# Fitting an antibody to an acidic, alanine-rich surface

This site on the CATRA-Associated Small Protein domain-containing protein from Pseudofrankia posed a mixed chemical problem. Its helices offered small nonpolar alanines among carboxylates, which are costly to bury without partners, while a nearby loop carried positive charge. All structures and binding effects were computed, with none measured.

Target: MPIDGELRREALEVLAEIASWEAGATRWDEVAALLDAMAEAEAADDPEALDAATAELEALSPWRAKEAGTTPKTPPPDPVRERLNETKHQITGRDDEATGSKDPL

Starting antibody Fv: VH: EVQLQQSGPELVKPGASVKMSCKASGYTFTDYMSHWVKQKPGQGLEWIGYINSEKDKIKYNEKFKGKATLTSDKSSSTAYMELSSLTSEDSAVYYCARGFPMDYWGQGTLVTVSA VL: DIVMTQSPATLSVTPGDRVSLSCRASQSLYSFLHWYRQKSHESPRLLIKYVKLLASGIPSRFSGSGSGSDFTLSINSVEPEDVGVYYCQNSKSKTSTFGSGTKLEIK

In silico complex, binder last:
Amino acid sequence: MPIDGELRREALEVLAEIASWEAGATRWDEVAALLDAMAEAEAADDPEALDAATAELEALSPWRAKEAGTTPKTPPPDPVRERLNETKHQITGRDDEATGSKDPL
Amino acid sequence: EVQLQQSGPELVKPGASVKMSCKASGYTFTDYMSHWVKQKPGQGLEWIGYINSEKDKIKYNEKFKGKATLTSDKSSSTAYMELSSLTSEDSAVYYCARGFPMDYWGQGTLVTVSA
Amino acid sequence: DIVMTQSPATLSVTPGDRVSLSCRASQSLYSFLHWYRQKSHESPRLLIKYVKLLASGIPSRFSGSGSGSDFTLSINSVEPEDVGVYYCQNSKSKTSTFGSGTKLEIK
């Protein structure tokens, strides 16, 4: 089955939440790997992979998967923020491409 | 420290049911899926399913639908698995594990089905 | 279901050897590939997550590589405590599957 609007909506919800997270560097490496997988799943129209990426990202939430108390925590570092933006545009950009009617003004 | 403590070994007769437990500590239980994995003696690992206790969502390997029933109790931070209609093919060690990837595992529950 | 094929089934080595364990999937896994080691009479332990990320507390002699459907776990200098069975796992589908395992032995 192809990716449907509900799967995309769930993916976009977790992407929006990640922007507000604070986490350690190891956690951000995990997030980056899952964002890459999410983008690849969207490009391949692979609903199982998109659902898996969304679920695993949700599980990494700082409120769900607390790290050791002495781990330095940061907002999303630049490489992660870039991936967030690219993946979000990929998921929403299909709708824009489907319309095919953007005026250059 | 994260720990998953499983219930002790079970010796049961064919046709019976068994319910085993997996008590979580050192983390917020509802923040993670709890997985179950089967390992027959001398054999590899076989995924049974998971339970997401926060969303009351359960997923089974098709092979184990009707055999395994996953439940949880949020107040005791405990996941449960019940195996029904036991046969000798159900004799195995059963592990619980946290999350995907499974970063912490219980010590296993040995189930022996014997006439 | 995604079929996971591991090779070799058994690998006998001398301490200090560099070894590579193969895992192939029946379809692309993207980054949804993880590695575990199970020592005799113990629970499995996560070694490598998302193809190449070392799990907490895992020595740097372990590394992972690969892409698509073809993955490798490497140990750059085997130590006696590395004896055990190594499993790859796909997490792309929620009906996760494990490979059949590679047994690592010391000669």

Numbering is sequential along each chain. HC and LC mark the binder's heavy and light chains, and unprefixed residues belong to the target.

Initially, LC Y30, LC F32 and LC Y50 lay against the helices, binder lysines paired with surrounding acids, and HC E54 met the loop at R64.

## Design 1: LC K49R

Relative to the starting design, LC K49R made a poorer predicted binder. This framework position kept its packing and salt bridge with E30, but LC S31 lost its hydrogen bond to the A33 backbone. The bulkier arginine may have shifted the neighbouring fit.

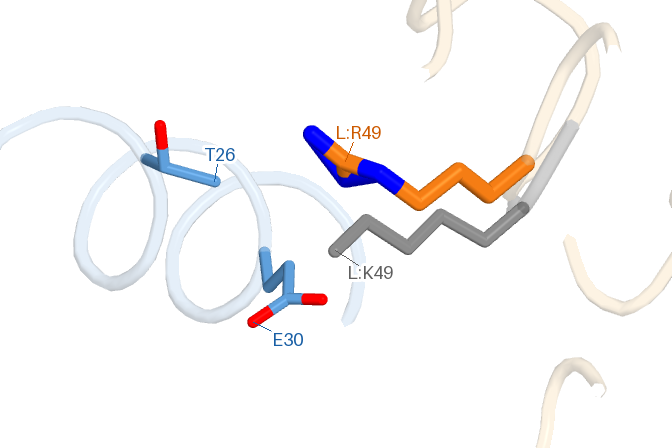
LC K49R near T26 and E30, with the old side chain gray, the new one orange and target residues blue. Only one of the repeated predictions is pictured each time, with dashes for its possible hydrogen bonds; the text follows the consensus of the predictions, so the two can differ.

## Design 2: LC L53A

Benchmarked against the starting design, LC L53A ranked far lower for predicted binding. The CDR-L2 leucine had rested against D29 and E30, which alanine was probably too short to cover. The variant could not be placed reliably, leaving its contacts unknown.

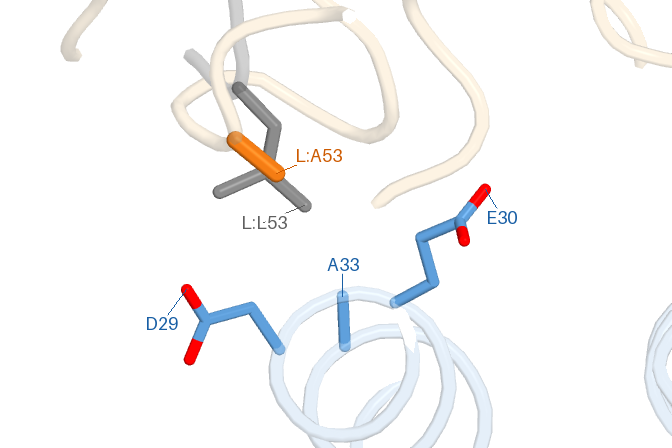
LC L53A with target D29, E30 and A33.

## Design 3: LC F32Y and LC S93N

LC F32Y with LC S93N produced much looser predicted binding than the start, and no dependable pose. In CDR-L1, LC F32 had covered L34, A37, A49, A52, A53 and E56, whereas LC S93 in CDR-L3 only grazed E48. A hydroxyl may have suited that largely nonpolar patch poorly, but neither mutation was tested alone.

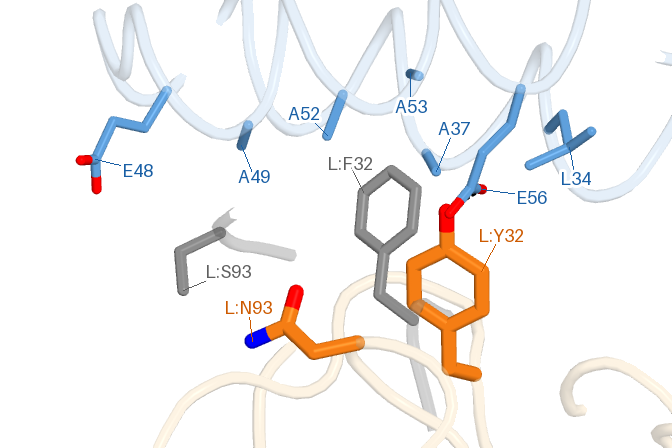
LC F32Y and LC S93N with target L34, A37, E48, A49, A52, A53 and E56.

## Design 4: LC S31V

Relative to the start, LC S31V made a better predicted binder and was carried forward. This CDR-L1 position exchanged a hydrogen bond to the A33 backbone for packing against that residue, and LC Y30 gained contact with A41. Valine's methyl groups plausibly matched the alanine better than a hydroxyl did.

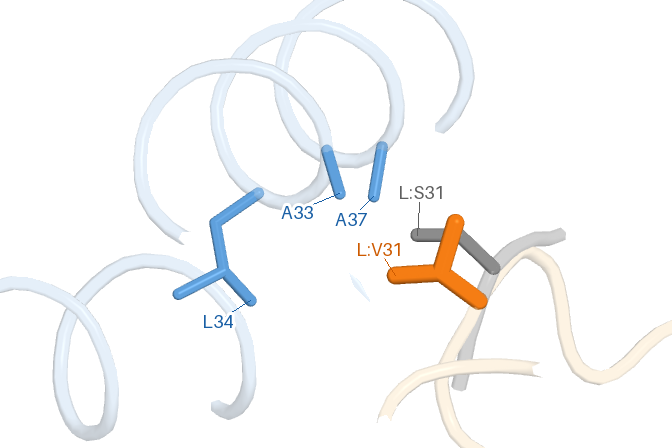
LC S31V with target A33, L34 and A37.

## Design 5: LC L53Y and LC S93M

Against the best design so far, LC L53Y with LC S93M ranked far lower for predicted binding. The pose was too uncertain to interpret. Tyrosine may have been too bulky for leucine's place beside D29 and E30, although methionine near E48 could also have contributed.

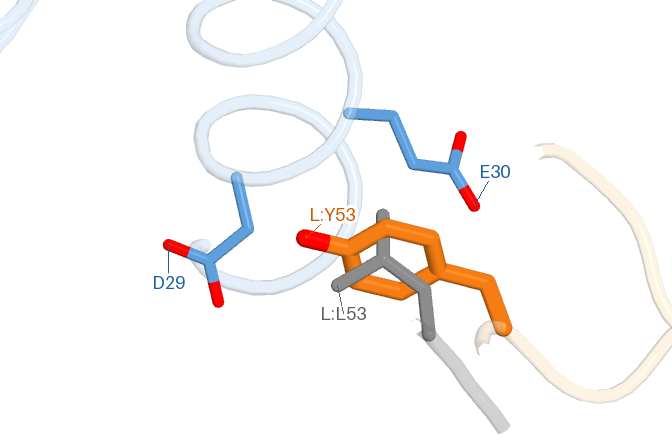
LC L53Y with target D29 and E30.

## Design 6: HC N52E and HC E54F

HC N52E with HC E54F produced tighter predicted binding than the best design so far, and both were kept. Within CDR-H2, the salt bridge to R64 passed from HC position 54 to HC position 52, previously without a steady contact, while the new phenylalanine packed against R64. Arginine can engage a carboxylate and an aromatic ring together, which may explain the pair's benefit.

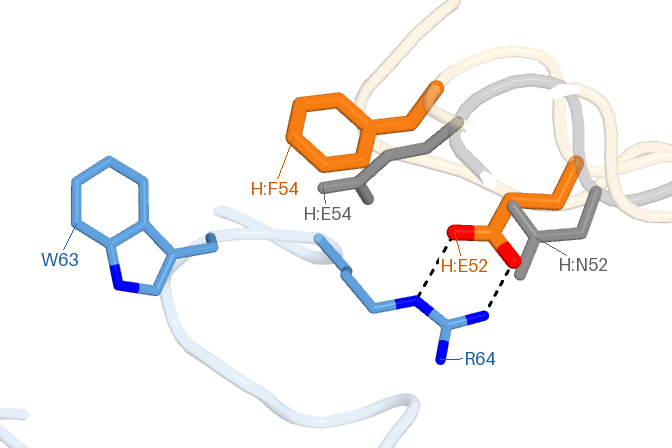
HC N52E and HC E54F with target W63 and R64, the old binder overlaid on the new pose.

## Design 7: HC D31Y and LC Y50N

Relative to the best design so far, HC D31Y with LC Y50N made a poorer predicted binder. In CDR-H1, the new tyrosine added packing against W63. In CDR-L2, asparagine preserved the hydrogen bond to E56 but gave up the ring's contacts with E30 and L34. LC V31, LC F32 and LC L53 also lost contact with A33, L34 and D29, respectively. Losses along the helices probably outweighed any gain at the loop.

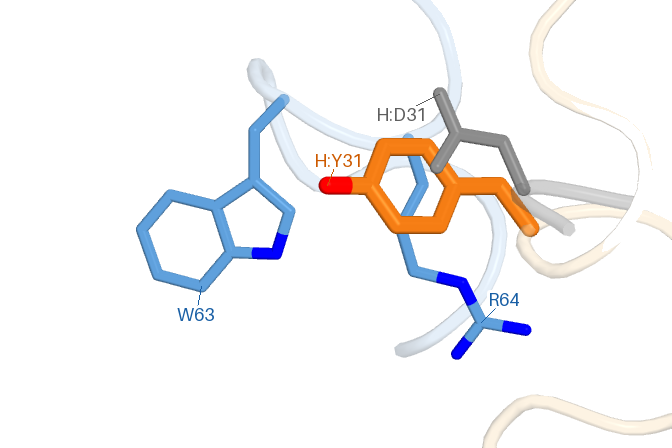
HC D31Y with target W63 and R64, the old binder overlaid on the new pose.

## Design 8: HC F100Y and LC K92R

Benchmarked against the best design so far, HC F100Y with LC K92R ranked lower for modelled binding. The CDR-H3 ring still lay against E56. In CDR-L3, arginine kept the salt bridge to D46 and added one to E48, but lost lysine's packing against E48 and A49. An extra ion pair thus did not ensure improvement, though either mutation could have been responsible.

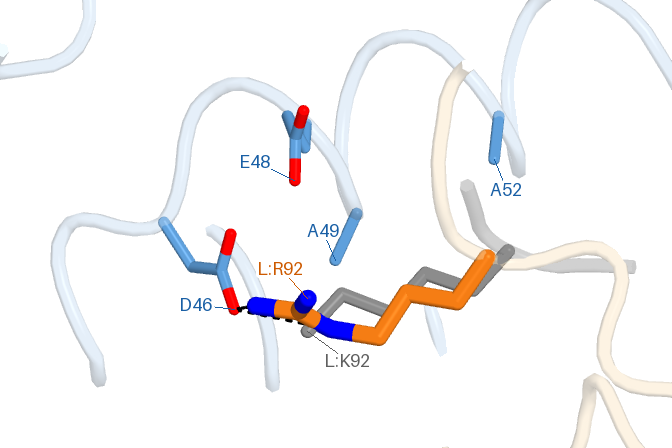
LC K92R with target D46, E48, A49 and A52.

## Design 9: LC F32V and LC L53G

LC F32V with LC L53G produced much looser predicted binding than the best design so far. No trustworthy pose emerged. Both mutations shrank packing residues, one over the alanine-rich patch and one beside D29 and E30, so lost nonpolar surface was a likely cause.

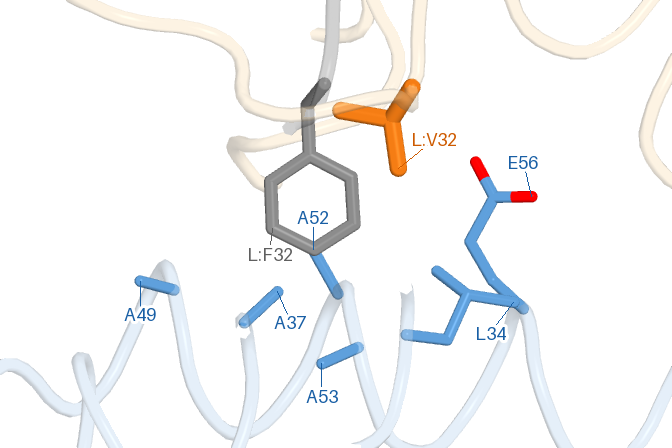
LC F32V with target L34, A37, A49, A52, A53 and E56.

## Design 10: HC E52D and LC T95P

Relative to the best design so far, HC E52D with LC T95P made a better predicted binder, and both were retained. The shorter acid still paired with R64, LC position 95 had no steady target contact before or after, and LC K92 lost its packing against E48. These contacts did not explain the gain, though a less flexible acid or a proline-stiffened CDR-L3 might have helped.

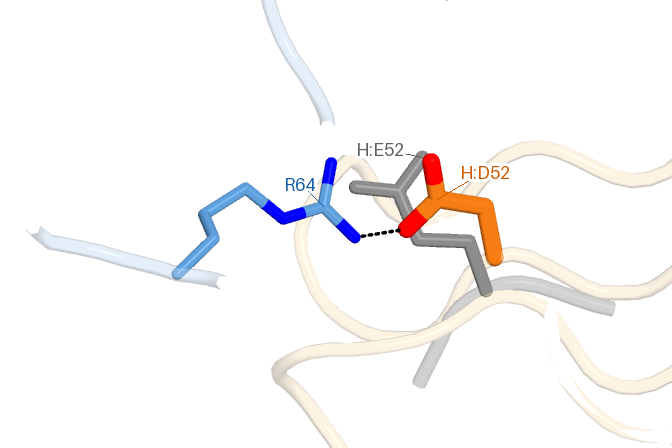
HC E52D with target R64, the old binder overlaid on the new pose.

## Design 11: LC V31Y and LC S91G

Against the best design so far, LC V31Y with LC S91G ranked far lower for predicted binding. Tyrosine reached D36, A37 and E40 instead of A33, while glycine in CDR-L3 gave up serine's hydrogen bond to E56. LC Y50 traded contact with E30 for A33. Despite new contacts with A44 and E48, the pair may have disturbed the light chain's seating.

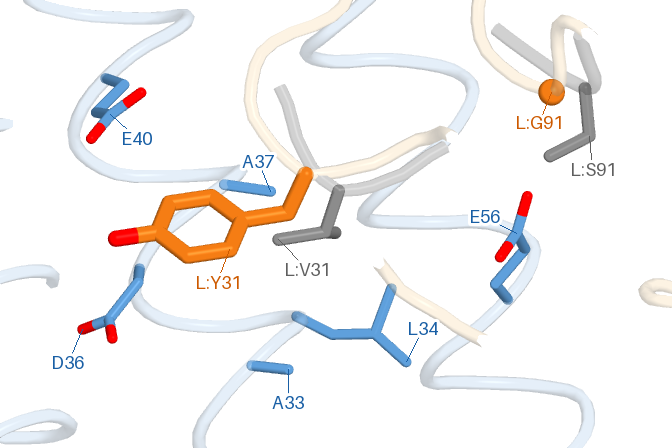
LC V31Y and LC S91G with target A33, L34, D36, A37, E40 and E56.

## Design 12: LC S91D

LC S91D produced predicted binding roughly equivalent to the best design so far and was not kept. A hydrogen bond to E56 gave way to two negative charges close together. LC S93 gained a hydrogen bond to E48, perhaps offsetting the expected repulsion.

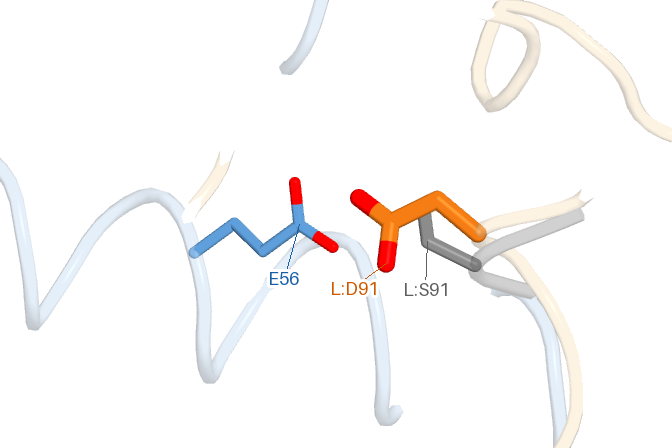
LC S91D with target E56.

## Design 13: LC K92H

Relative to the best design so far, LC K92H made a poorer predicted binder. Histidine still touched A49, but the salt bridge to D46 became a hydrogen bond. Since histidine is mostly neutral, this suggested that positive charge mattered here.

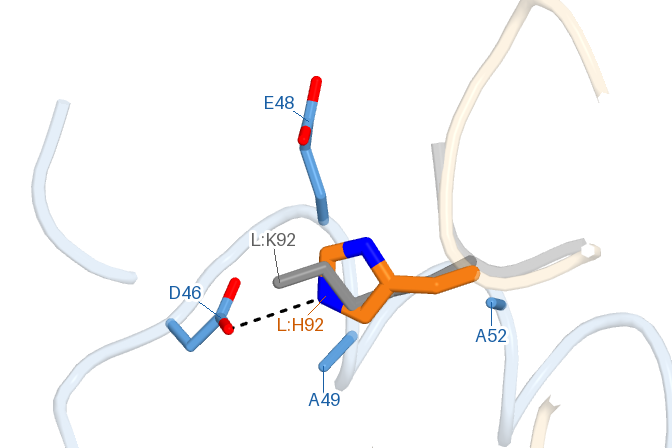
LC K92H with target D46, E48, A49 and A52.

## Design 14: HC F100M and LC S93P

Benchmarked against the best design so far, HC F100M with LC S93P ranked far lower for computed binding. Both positions only brushed the target before and after, at E56 and around E48 respectively, and LC K94 gained packing against E48. The contacts left the drop unexplained, although either mutation might have altered loop shape.

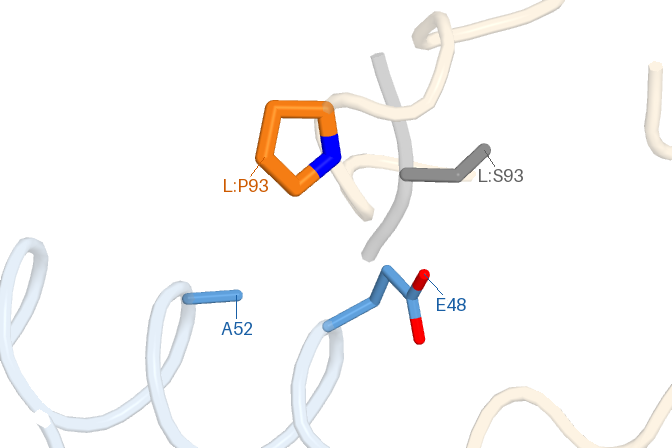
LC S93P with target E48 and A52.

## Design 15: LC K92Y

LC K92Y produced much looser predicted binding than the best design so far. Lysine had paired with D46 and lain against A49, whereas the variant had no reliable placement. A bulky, neutral ring presumably made a poor substitute for a flexible cation.

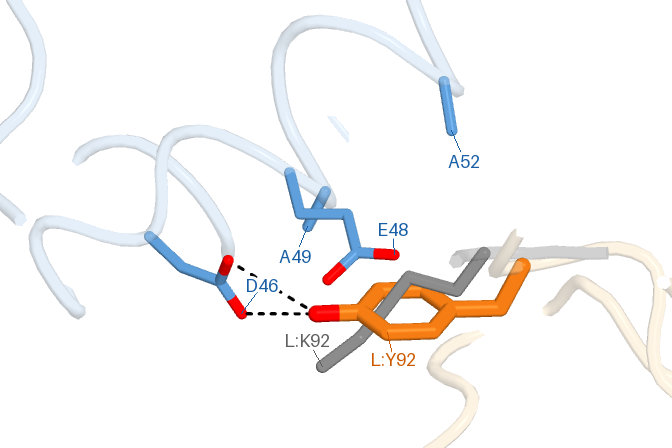
LC K92Y with target D46, E48, A49 and A52.

## Design 16: HC P101T

Relative to the best design so far, HC P101T made a better predicted binder and was kept. Neither residue contacted the target steadily, but neighbouring HC F100 gained packing against A55 and A59, and LC S93 formed a hydrogen bond to E48. Removing proline may have let CDR-H3 settle against the helix.

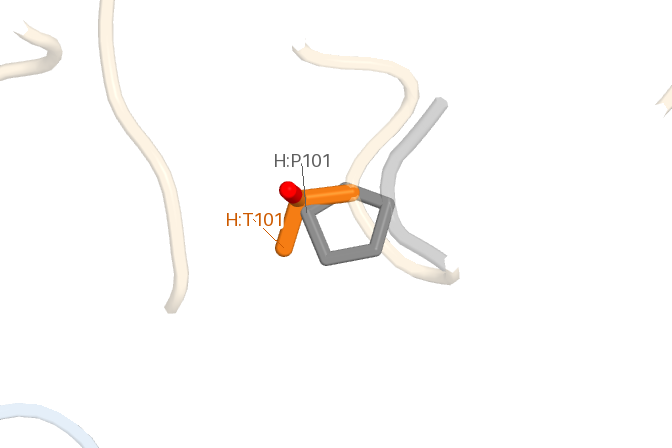
HC P101T, with no target residue near enough to draw.

## The final design

Design 16 was the overall best, ranking far above the start for predicted binding, with a confidently modelled interface. It carried HC N52D, HC E54F, HC P101T, LC S31V and LC T95P.

Final sequence: VH: EVQLQQSGPELVKPGASVKMSCKASGYTFTDYMSHWVKQKPGQGLEWIGYIDSFKDKIKYNEKFKGKATLTSDKSSSTAYMELSSLTSEDSAVYYCARGFTMDYWGQGTLVTVSA VL: DIVMTQSPATLSVTPGDRVSLSCRASQSLYVFLHWYRQKSHESPRLLIKYVKLLASGIPSRFSGSGSGSDFTLSINSVEPEDVGVYYCQNSKSKPSTFGSGTKLEIK

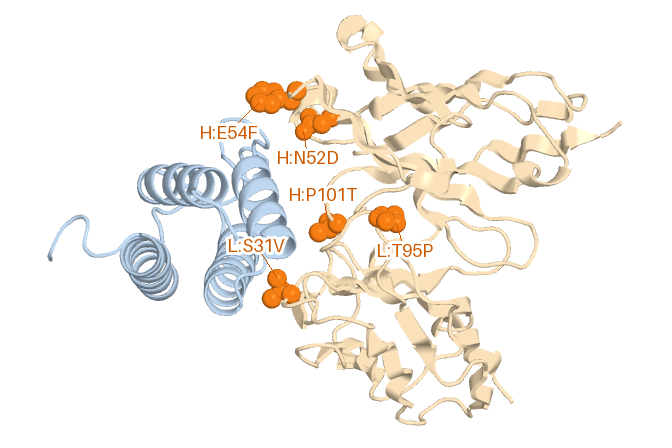
The final complex, with the target pale blue, the binder pale orange and side chains changed from the start as orange spheres.

## What this target wants from a binder

Along the helices, the predictions favored closely fitted nonpolar side chains: LC F32 over the alanine-rich patch, LC V31 on A33, and LC L53 against D29 and E30. LC Y50 combined packing with a hydrogen bond to E56. At the acids, they favored lysine, with LC K49 meeting E30 and LC K92 meeting D46. At R64, they favored an acid and a ring together, HC D52 and HC F54. Just off the interface, HC T101 appeared to help HC F100 pack, while LC P95 was favored only as part of a pair.

The predictions argued against alanine at LC 53, arginine at LC 49, and histidine or tyrosine at LC 92. Every design that replaced LC F32, LC Y50 or HC F100, or put tyrosine at LC 31, also fell behind, although each carried a second mutation that could have shared the blame.